Designing a minibinder against a XerD-like recombinase

Our target is the Tyr recombinase domain of a XerD-like tyrosine recombinase from Streptococcus mitis: AEKKAEKPEILDLDSFWQGSDFPEGRLLALLILEMGLLPSEILALKVADINLDFQVLRIQKASQQRIVTIPTSLLSELEPLMGQTYLFERTGKAYSRQWAFRQLEAFVKEKGFPALSAQALREQFILRQIENKVDLYEIAKKSGLKTVLTLEKYR

We start from this 67-residue minibinder: NRAGWTLAELQVDLRADQDLHMAMVRFIRENRGKMSPEDYAKRVRMARRTARTVQELQREVAAAKNQ

Modelled complex:
């Protein structure tokens, strides 16, 4: 049966652009929300894969690579937090997934969204791309999805 | 140094570097009026270096296909 014009709800997350006691969690949230990246991709992201001069990231996922545009709004957020080898680095090592998830959880709780997961943030990215009339194949490419099948439910 | 790489590995890198080069060219075109001559020249040099890497990968892919 045809579904009435109900869409998943786009949240008002403008507060994410305000200052935070959890700056790493904030950057993680913004990268997911604005660029559609997975936490595993972000934690593996090396400084060498970030090209601020051209506003692009090279993302490695399994046997695939993709080039994703960095929104201008994120340039000032990325530069001060970059480590030596990895974007998210402590003492020469990439941060653990557990640490990253704790920082993200603390950040979203601070902003009043204590149940907002990384998966839900990526959903918000997809919803906003669709609202902006981005083609589903383009969204899948940006997100590293192999097919558009999982995106059909958002149309 | 890509000695010993499989054809599939070379093709992944080729596609990624082609995409990067296209993004660089697009950025330069879209922002040309907003750059100093020095900034423009810097970005052109970077894009040309990436173009040479693409050409090298294309040759390596062709060589791997002929093995």
């Amino acid at each position: 049966a045809e579904k009435k014009a109900e869409k998943p709800e786009i949240l008002d997350l403008d507060s994410f652009w305000q200052g935070s006691d959890f700056p790493e969690g904030r950057l993680l949230a913004l990268l997911i929300l604005e660029m559609g990246l997975l936490p595993s991709e972000i934690l593996a992201l090396k400084v060498a894969d970030i090209n601020l001069d051209f506003q692009v990231l090279r993302i490695q996922k399994a046997s695939q690579q993709r080039i994703v545009t960095i929104p201008t709004s994120l340039l000032s957020e990325l530069e001060p937090l970059m480590g030596q080898t990895y974007l998210f680095e402590r003492t020469g090592k990439a941060y653990s997934r557990q640490w990253a998830f704790r920082q993200l959880e603390a950040f979203v709780k601070e902003k009043g969204f204590p149940a907002l997961s990384a998966q839900a943030l990526r959903e918000q990215f997809i919803l906003r791309q669709i609202e902006n009339k981005v083609d589903l194949y383009e969204i899948a490419k940006k997100s590293g999805l192999k097919t558009v099948l999982t995106l059909e439910k958002y149309r | 140094n890509r000695a010993g790489w499989t054809l599939a590995e070379l093709q992944v890198d080729l596609r990624a570097d082609q995409d990067l080069h296209m993004a660089m060219v697009r950025f330069i075109r879209e922002n040309r009026g907003k750059m100093s001559p020095e900034d423009y020249a810097k970005r052109v040099r970077m894009a040309r270096r990436t173009a040479r890497t693409v050409q090298e990968l294309q040759r390596e892919v062709a060589a791997a296909k002929n093995q």

Every structure and outcome here is a computed prediction, and none has been measured in an experiment.

Let's look at the site. The binder's first helix lies along the target, with A16 against target Q65, and D19 and L20 against I67 on a target strand. Further along, binder M24, F27 and I28 gather around F54 in a target loop, joined by R43 and M46 from the second helix. Next door, target D53 forms salt bridges with binder K42 and R43. Each mutant is made from the best design so far, which we call the working design, and every change is in the binder.

1. D13H with D17H is likely neutral for binding, relative to the starting design. Position 13 grazes target Q65 with either side chain, position 17 loses a faint contact with target R58, and binder V12 picks up target S63. Neither aspartate seems to contribute much at this stage, and we keep the starting design.

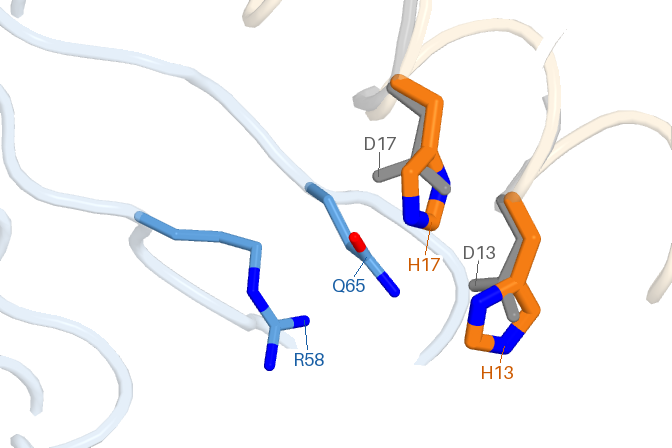
D13H and D17H beside target R58 and Q65, with old side chains gray, new ones orange and target residues blue. In every panel, a dashed line is a polar contact in that particular model; the text follows the consensus of the predictions, so the two can differ.

2. With D13S, A16Y and R43V, predicted binding deteriorates. The binder can no longer be placed reliably, so we reason from the old contacts. Valine cannot reproduce R43's salt bridge and hydrogen bond to target D53, and tyrosine may be too bulky where A16 meets target Q65.

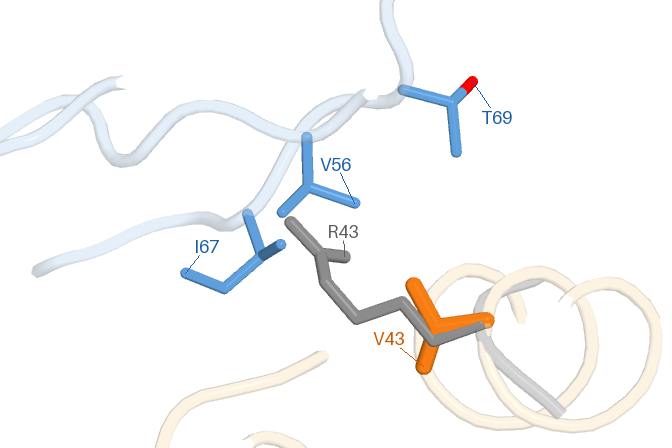
R43V with target V56, I67 and T69, the old binder laid onto the new pose.

3. We annotate D17Y, F27R and I28D as predicted to reduce affinity. Again the pose is uncertain. Binder F27 and I28 normally cover target F54, and charged replacements plausibly suit that aromatic ring poorly, though D17Y may contribute too.

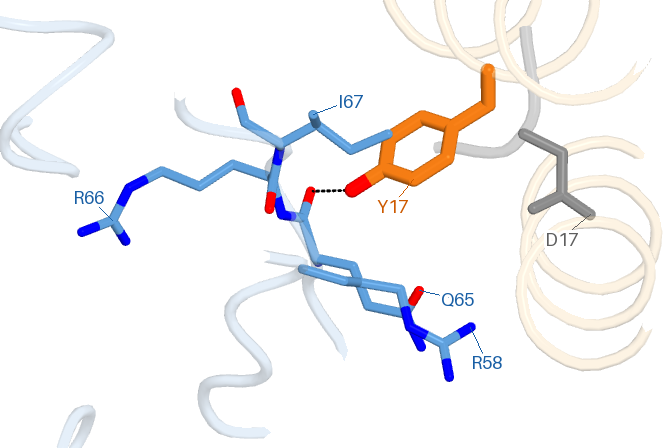
D17Y with target R58, Q65, R66 and I67.

4. A16V with M46Q is likely to benefit binding greatly. Where alanine rests only on target Q65, the branched valine also reaches R58 and I67, which suggests it fills spare room. Glutamine 46 stays against target F54, as methionine does. Elsewhere, binder R15 gains a hydrogen bond to the backbone of target Q65, and F27 reaches target D53. We cannot divide the credit, and both changes enter the working design.

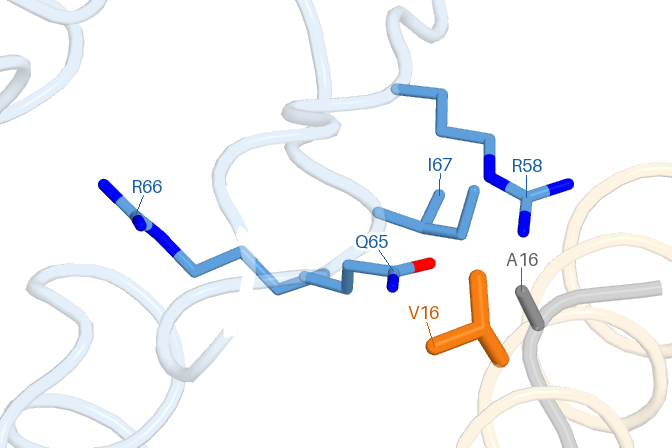
A16V with target R58, Q65, R66 and I67.

5. After M22A, A23H and A51L, predicted binding improves greatly. Alanine 23 only brushes target V56, whereas histidine lies against V56 and I67 and hydrogen-bonds to the backbone of F54. Binder Q46 now hydrogen-bonds to target N51 and D53, although V16 lets go of target I67. Positions 22 and 51 make no lasting contact, so histidine is the likeliest contributor, but it is not tested alone. All three changes go forward.

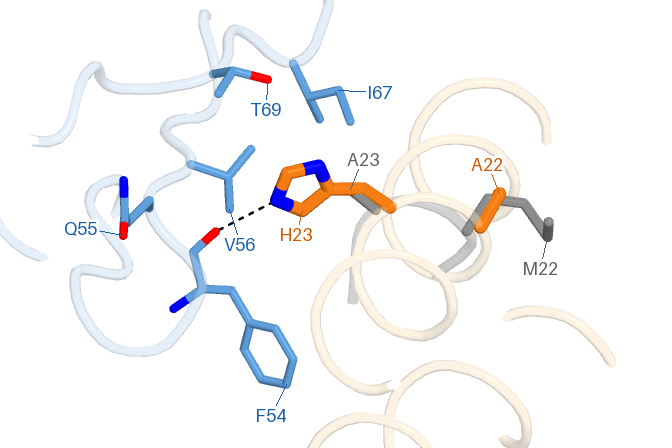
A23H and M22A with target F54, Q55, V56, I67 and T69.

6. The prediction for D19Y, H23L and M24V is strongly affinity-reducing. No dependable pose emerges. In the working design, D19 forms a salt bridge with target K141, H23 bonds to the target backbone, and M24 leans on target F54. Tyrosine lacks the charge, leucine lacks the polar ring and valine has less reach, so any of them could matter.

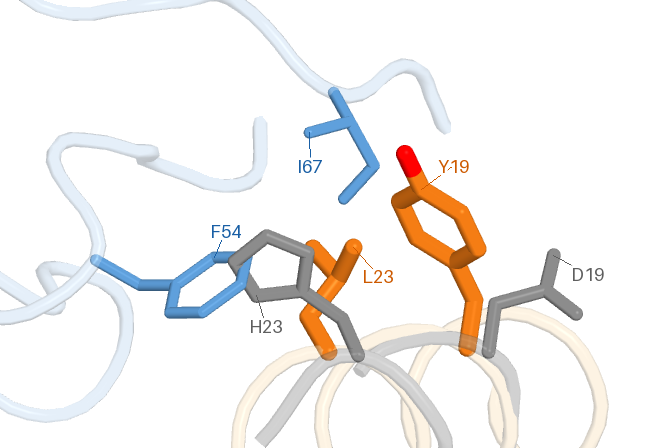
H23L and D19Y with target F54 and I67, the old binder laid onto the new pose.

7. Q11E, V16A and Q46M are likely very detrimental to binding, relative to the working design. Alanine 16 keeps target Q65 but loses R58 and R66, and methionine 46 cannot keep the hydrogen bonds to target N51 and D53. Binder D13 also loses the salt bridge it has by now with target R58. Since position 11 stays off the interface, the two reversions probably explain the drop.

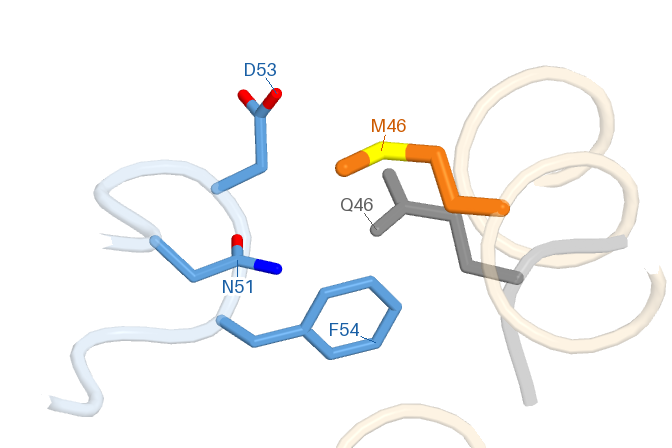
Q46M with target N51, D53 and F54.

8. With D19Q and F27R, modelled binding deteriorates sharply. Neutral glutamine gives up the salt bridge to target K141 and hardly reaches I67. Arginine 27 still meets target F54 and hydrogen-bonds to Q55, but leaves D53, and binder R43 loses its bond to that residue's backbone. The new polar contacts apparently cannot repay these losses.

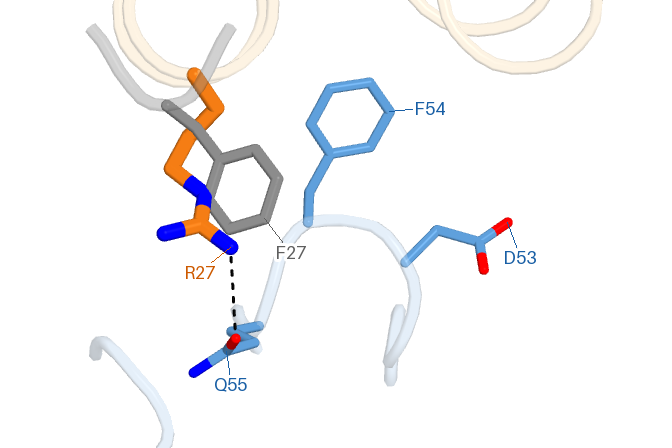
F27R with target D53, F54 and Q55.

9. We label V12R, H23W and F27S as strongly affinity-reducing in the prediction. Tryptophan keeps the backbone bond to target F54 but loses I67, while the small serine retains F54 without D53 or Q55. Arginine 12 slips off target Q65. Binder W5 and E9 now meet target S63, so the helix may have shifted.

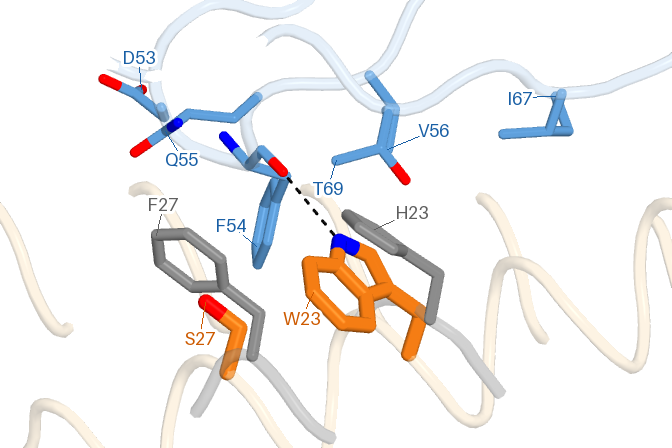
H23W and F27S with target D53, F54, Q55, V56, I67 and T69.

10. V16D, L20D and I28M are likely very harmful to binding. The pose is too uncertain to read, but we know that V16 nestles against target R58, Q65 and R66, and L20 covers target V56 and I67. Burying aspartates there would strip water from their charges, probably at a high cost.

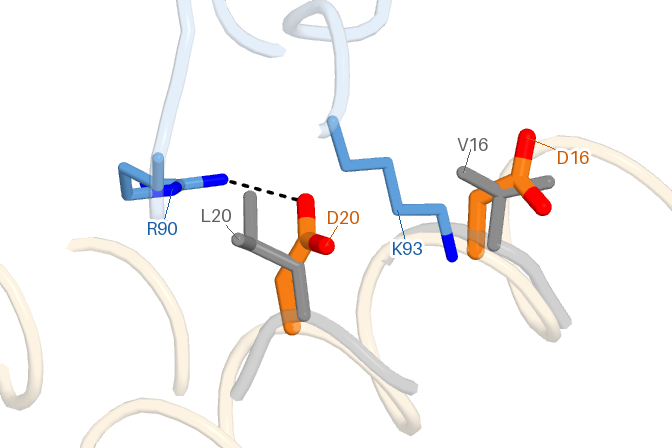
V16D and L20D with target R90 and K93, the old binder laid onto the new pose.

11. After V16D, L20F and R43N, predicted binding falls steeply. Once more there is no trustworthy placement. Position 20 stays hydrophobic, although phenylalanine may crowd target V56 and I67. Aspartate at 16 and the loss of R43's charge beside target D53 are equally plausible causes.

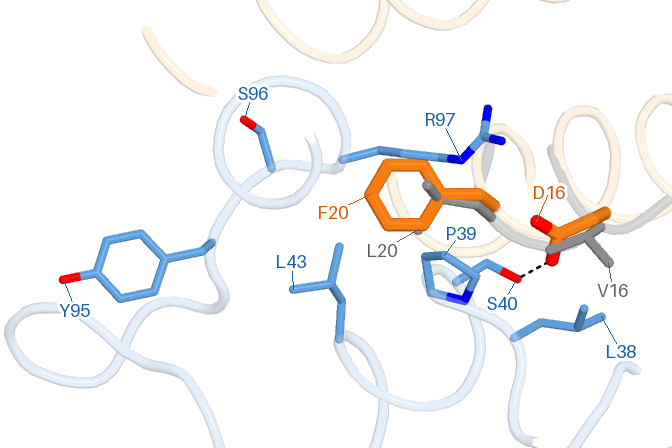
V16D and L20F with target L38, P39, S40, L43, Y95, S96 and R97, the old binder laid onto the new pose.

12. The computed verdict on V16A, H23A and Q46M is strongly affinity-reducing. All three restore starting residues, shrinking the packing at 16 and 23 and removing the hydrogen bonds from 23 and 46. Binder D13 and D17 also lose their salt bridges to target R58, which suggests that those pairs depend on how the rest of the helix is seated.

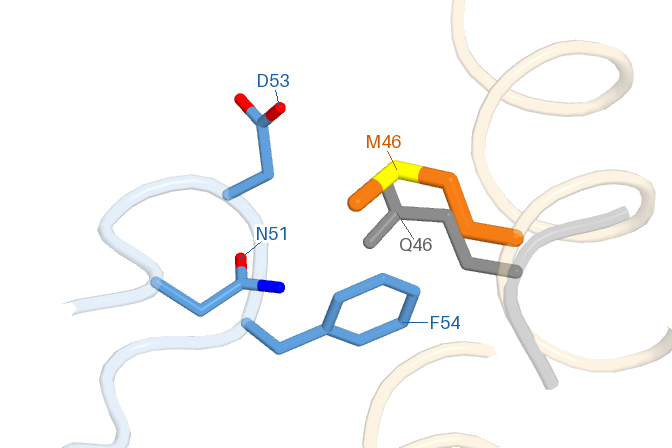
Q46M with target N51, D53 and F54.

13. D13E, T50V and K65A are likely beneficial for binding, relative to the working design. Glutamate keeps aspartate's salt bridge to target R58, and positions 50 and 65 have no persistent target contact before or after, so the contacts do not explain the gain. Longer reach at 13 or steadier helices are possibilities. This becomes the working design.

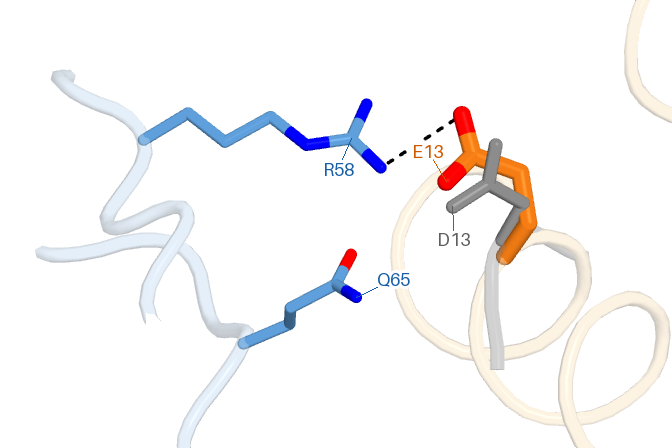
D13E with target R58 and Q65.

14. With H23R, S36G and Q46M, predicted binding worsens. Arginine trades the bond to target F54 for bonds to T69 and the backbone of I67, but brings positive charge close to target K141. Methionine 46 again forfeits glutamine's hydrogen bonds. Either could be responsible, while position 36 sits in a binder loop off the interface.

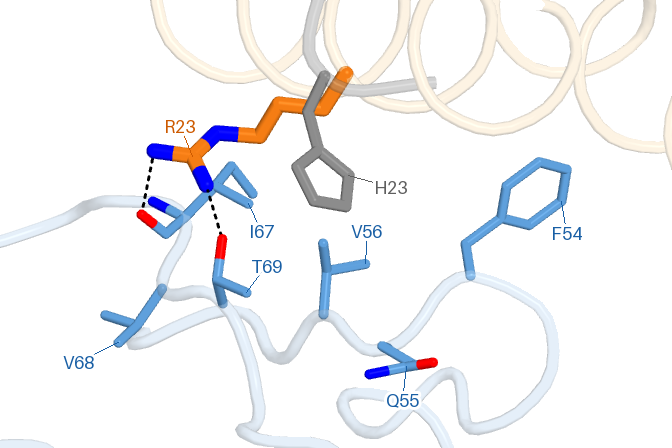
H23R with target F54, Q55, V56, I67, V68 and T69.

15. We annotate V12L, E13D and D19W as predicted to reduce affinity greatly. Leucine adds contact with target Q64, but aspartate 13 turns from target R58 to Q65, and tryptophan keeps target I67 without the salt bridge to K141. Aspartate 13 does reach R58 in an earlier working design, so its shorter length is unlikely to be the whole story.

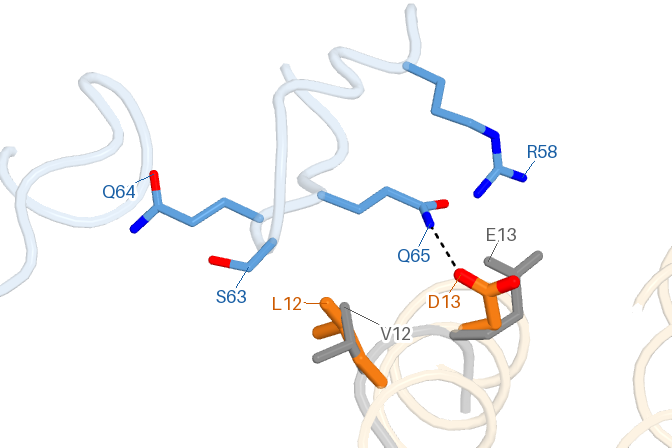
V12L and E13D with target R58, S63, Q64 and Q65.

16. D19W, K42Y and R43K are likely detrimental to binding. Tryptophan again loses target K141. Tyrosine 42 hydrogen-bonds to target D53, and lysine 43 rests against target D53 and F54, but neither forms a salt bridge, and arginine's bond to the target backbone is gone. Lost charge pairing is a reasonable explanation.

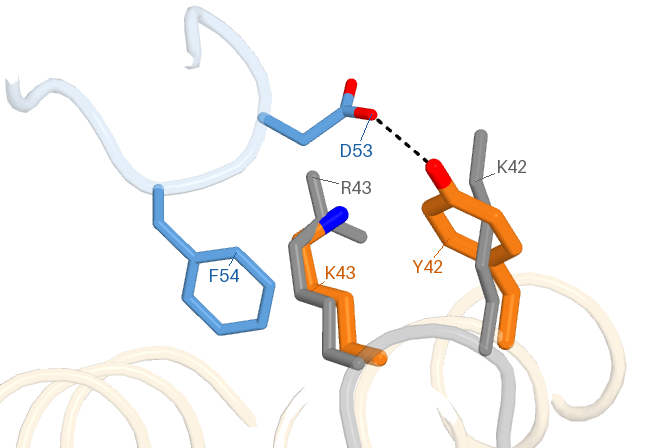
R43K and K42Y with target D53 and F54.

The best design overall is mutant 13, which carries D13E, A16V, M22A, A23H, M46Q, T50V, A51L and K65A. It is predicted to bind far better than the start, with a confidently modelled interface.

Here is its sequence: NRAGWTLAELQVELRVDQDLHAHMVRFIRENRGKMSPEDYAKRVRQARRVLRTVQELQREVAAAANQ

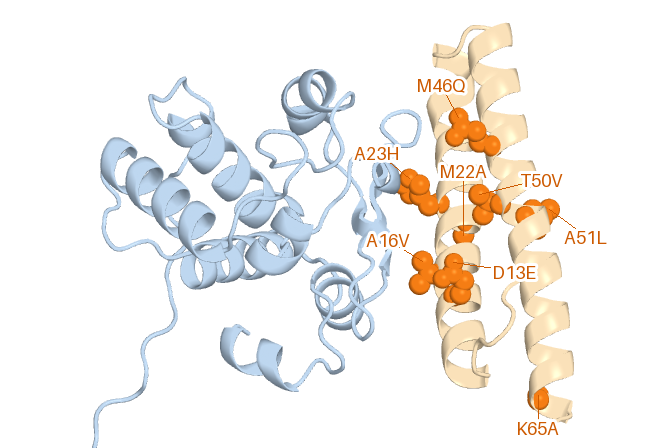
The whole final complex, with the target pale blue, the binder pale orange and side chains that differ from the start as orange spheres.

So what does this target want? Remember that the changes come in groups, so single-position preferences are inferences. The predictions favor valine at binder position 16 against target R58, Q65 and R66, leucine at 20 over target V56 and I67, and hydrophobic residues at 24, 27 and 28 around target F54. They also favor side chains that both pack and hydrogen-bond: histidine at 23 for the backbone of target F54, and glutamine at 46 for target N51 and D53.

Around that core, they favor acids at binder 13 and 17 for target R58, aspartate at 19 for target K141, and lysine 42 and arginine 43 for target D53, with binder R15 bonding to the backbone of target Q65. They disfavor mutants that put charges into the hydrophobic contacts, shrink 16 and 23 back to alanine, or trade salt bridges for aromatic bulk.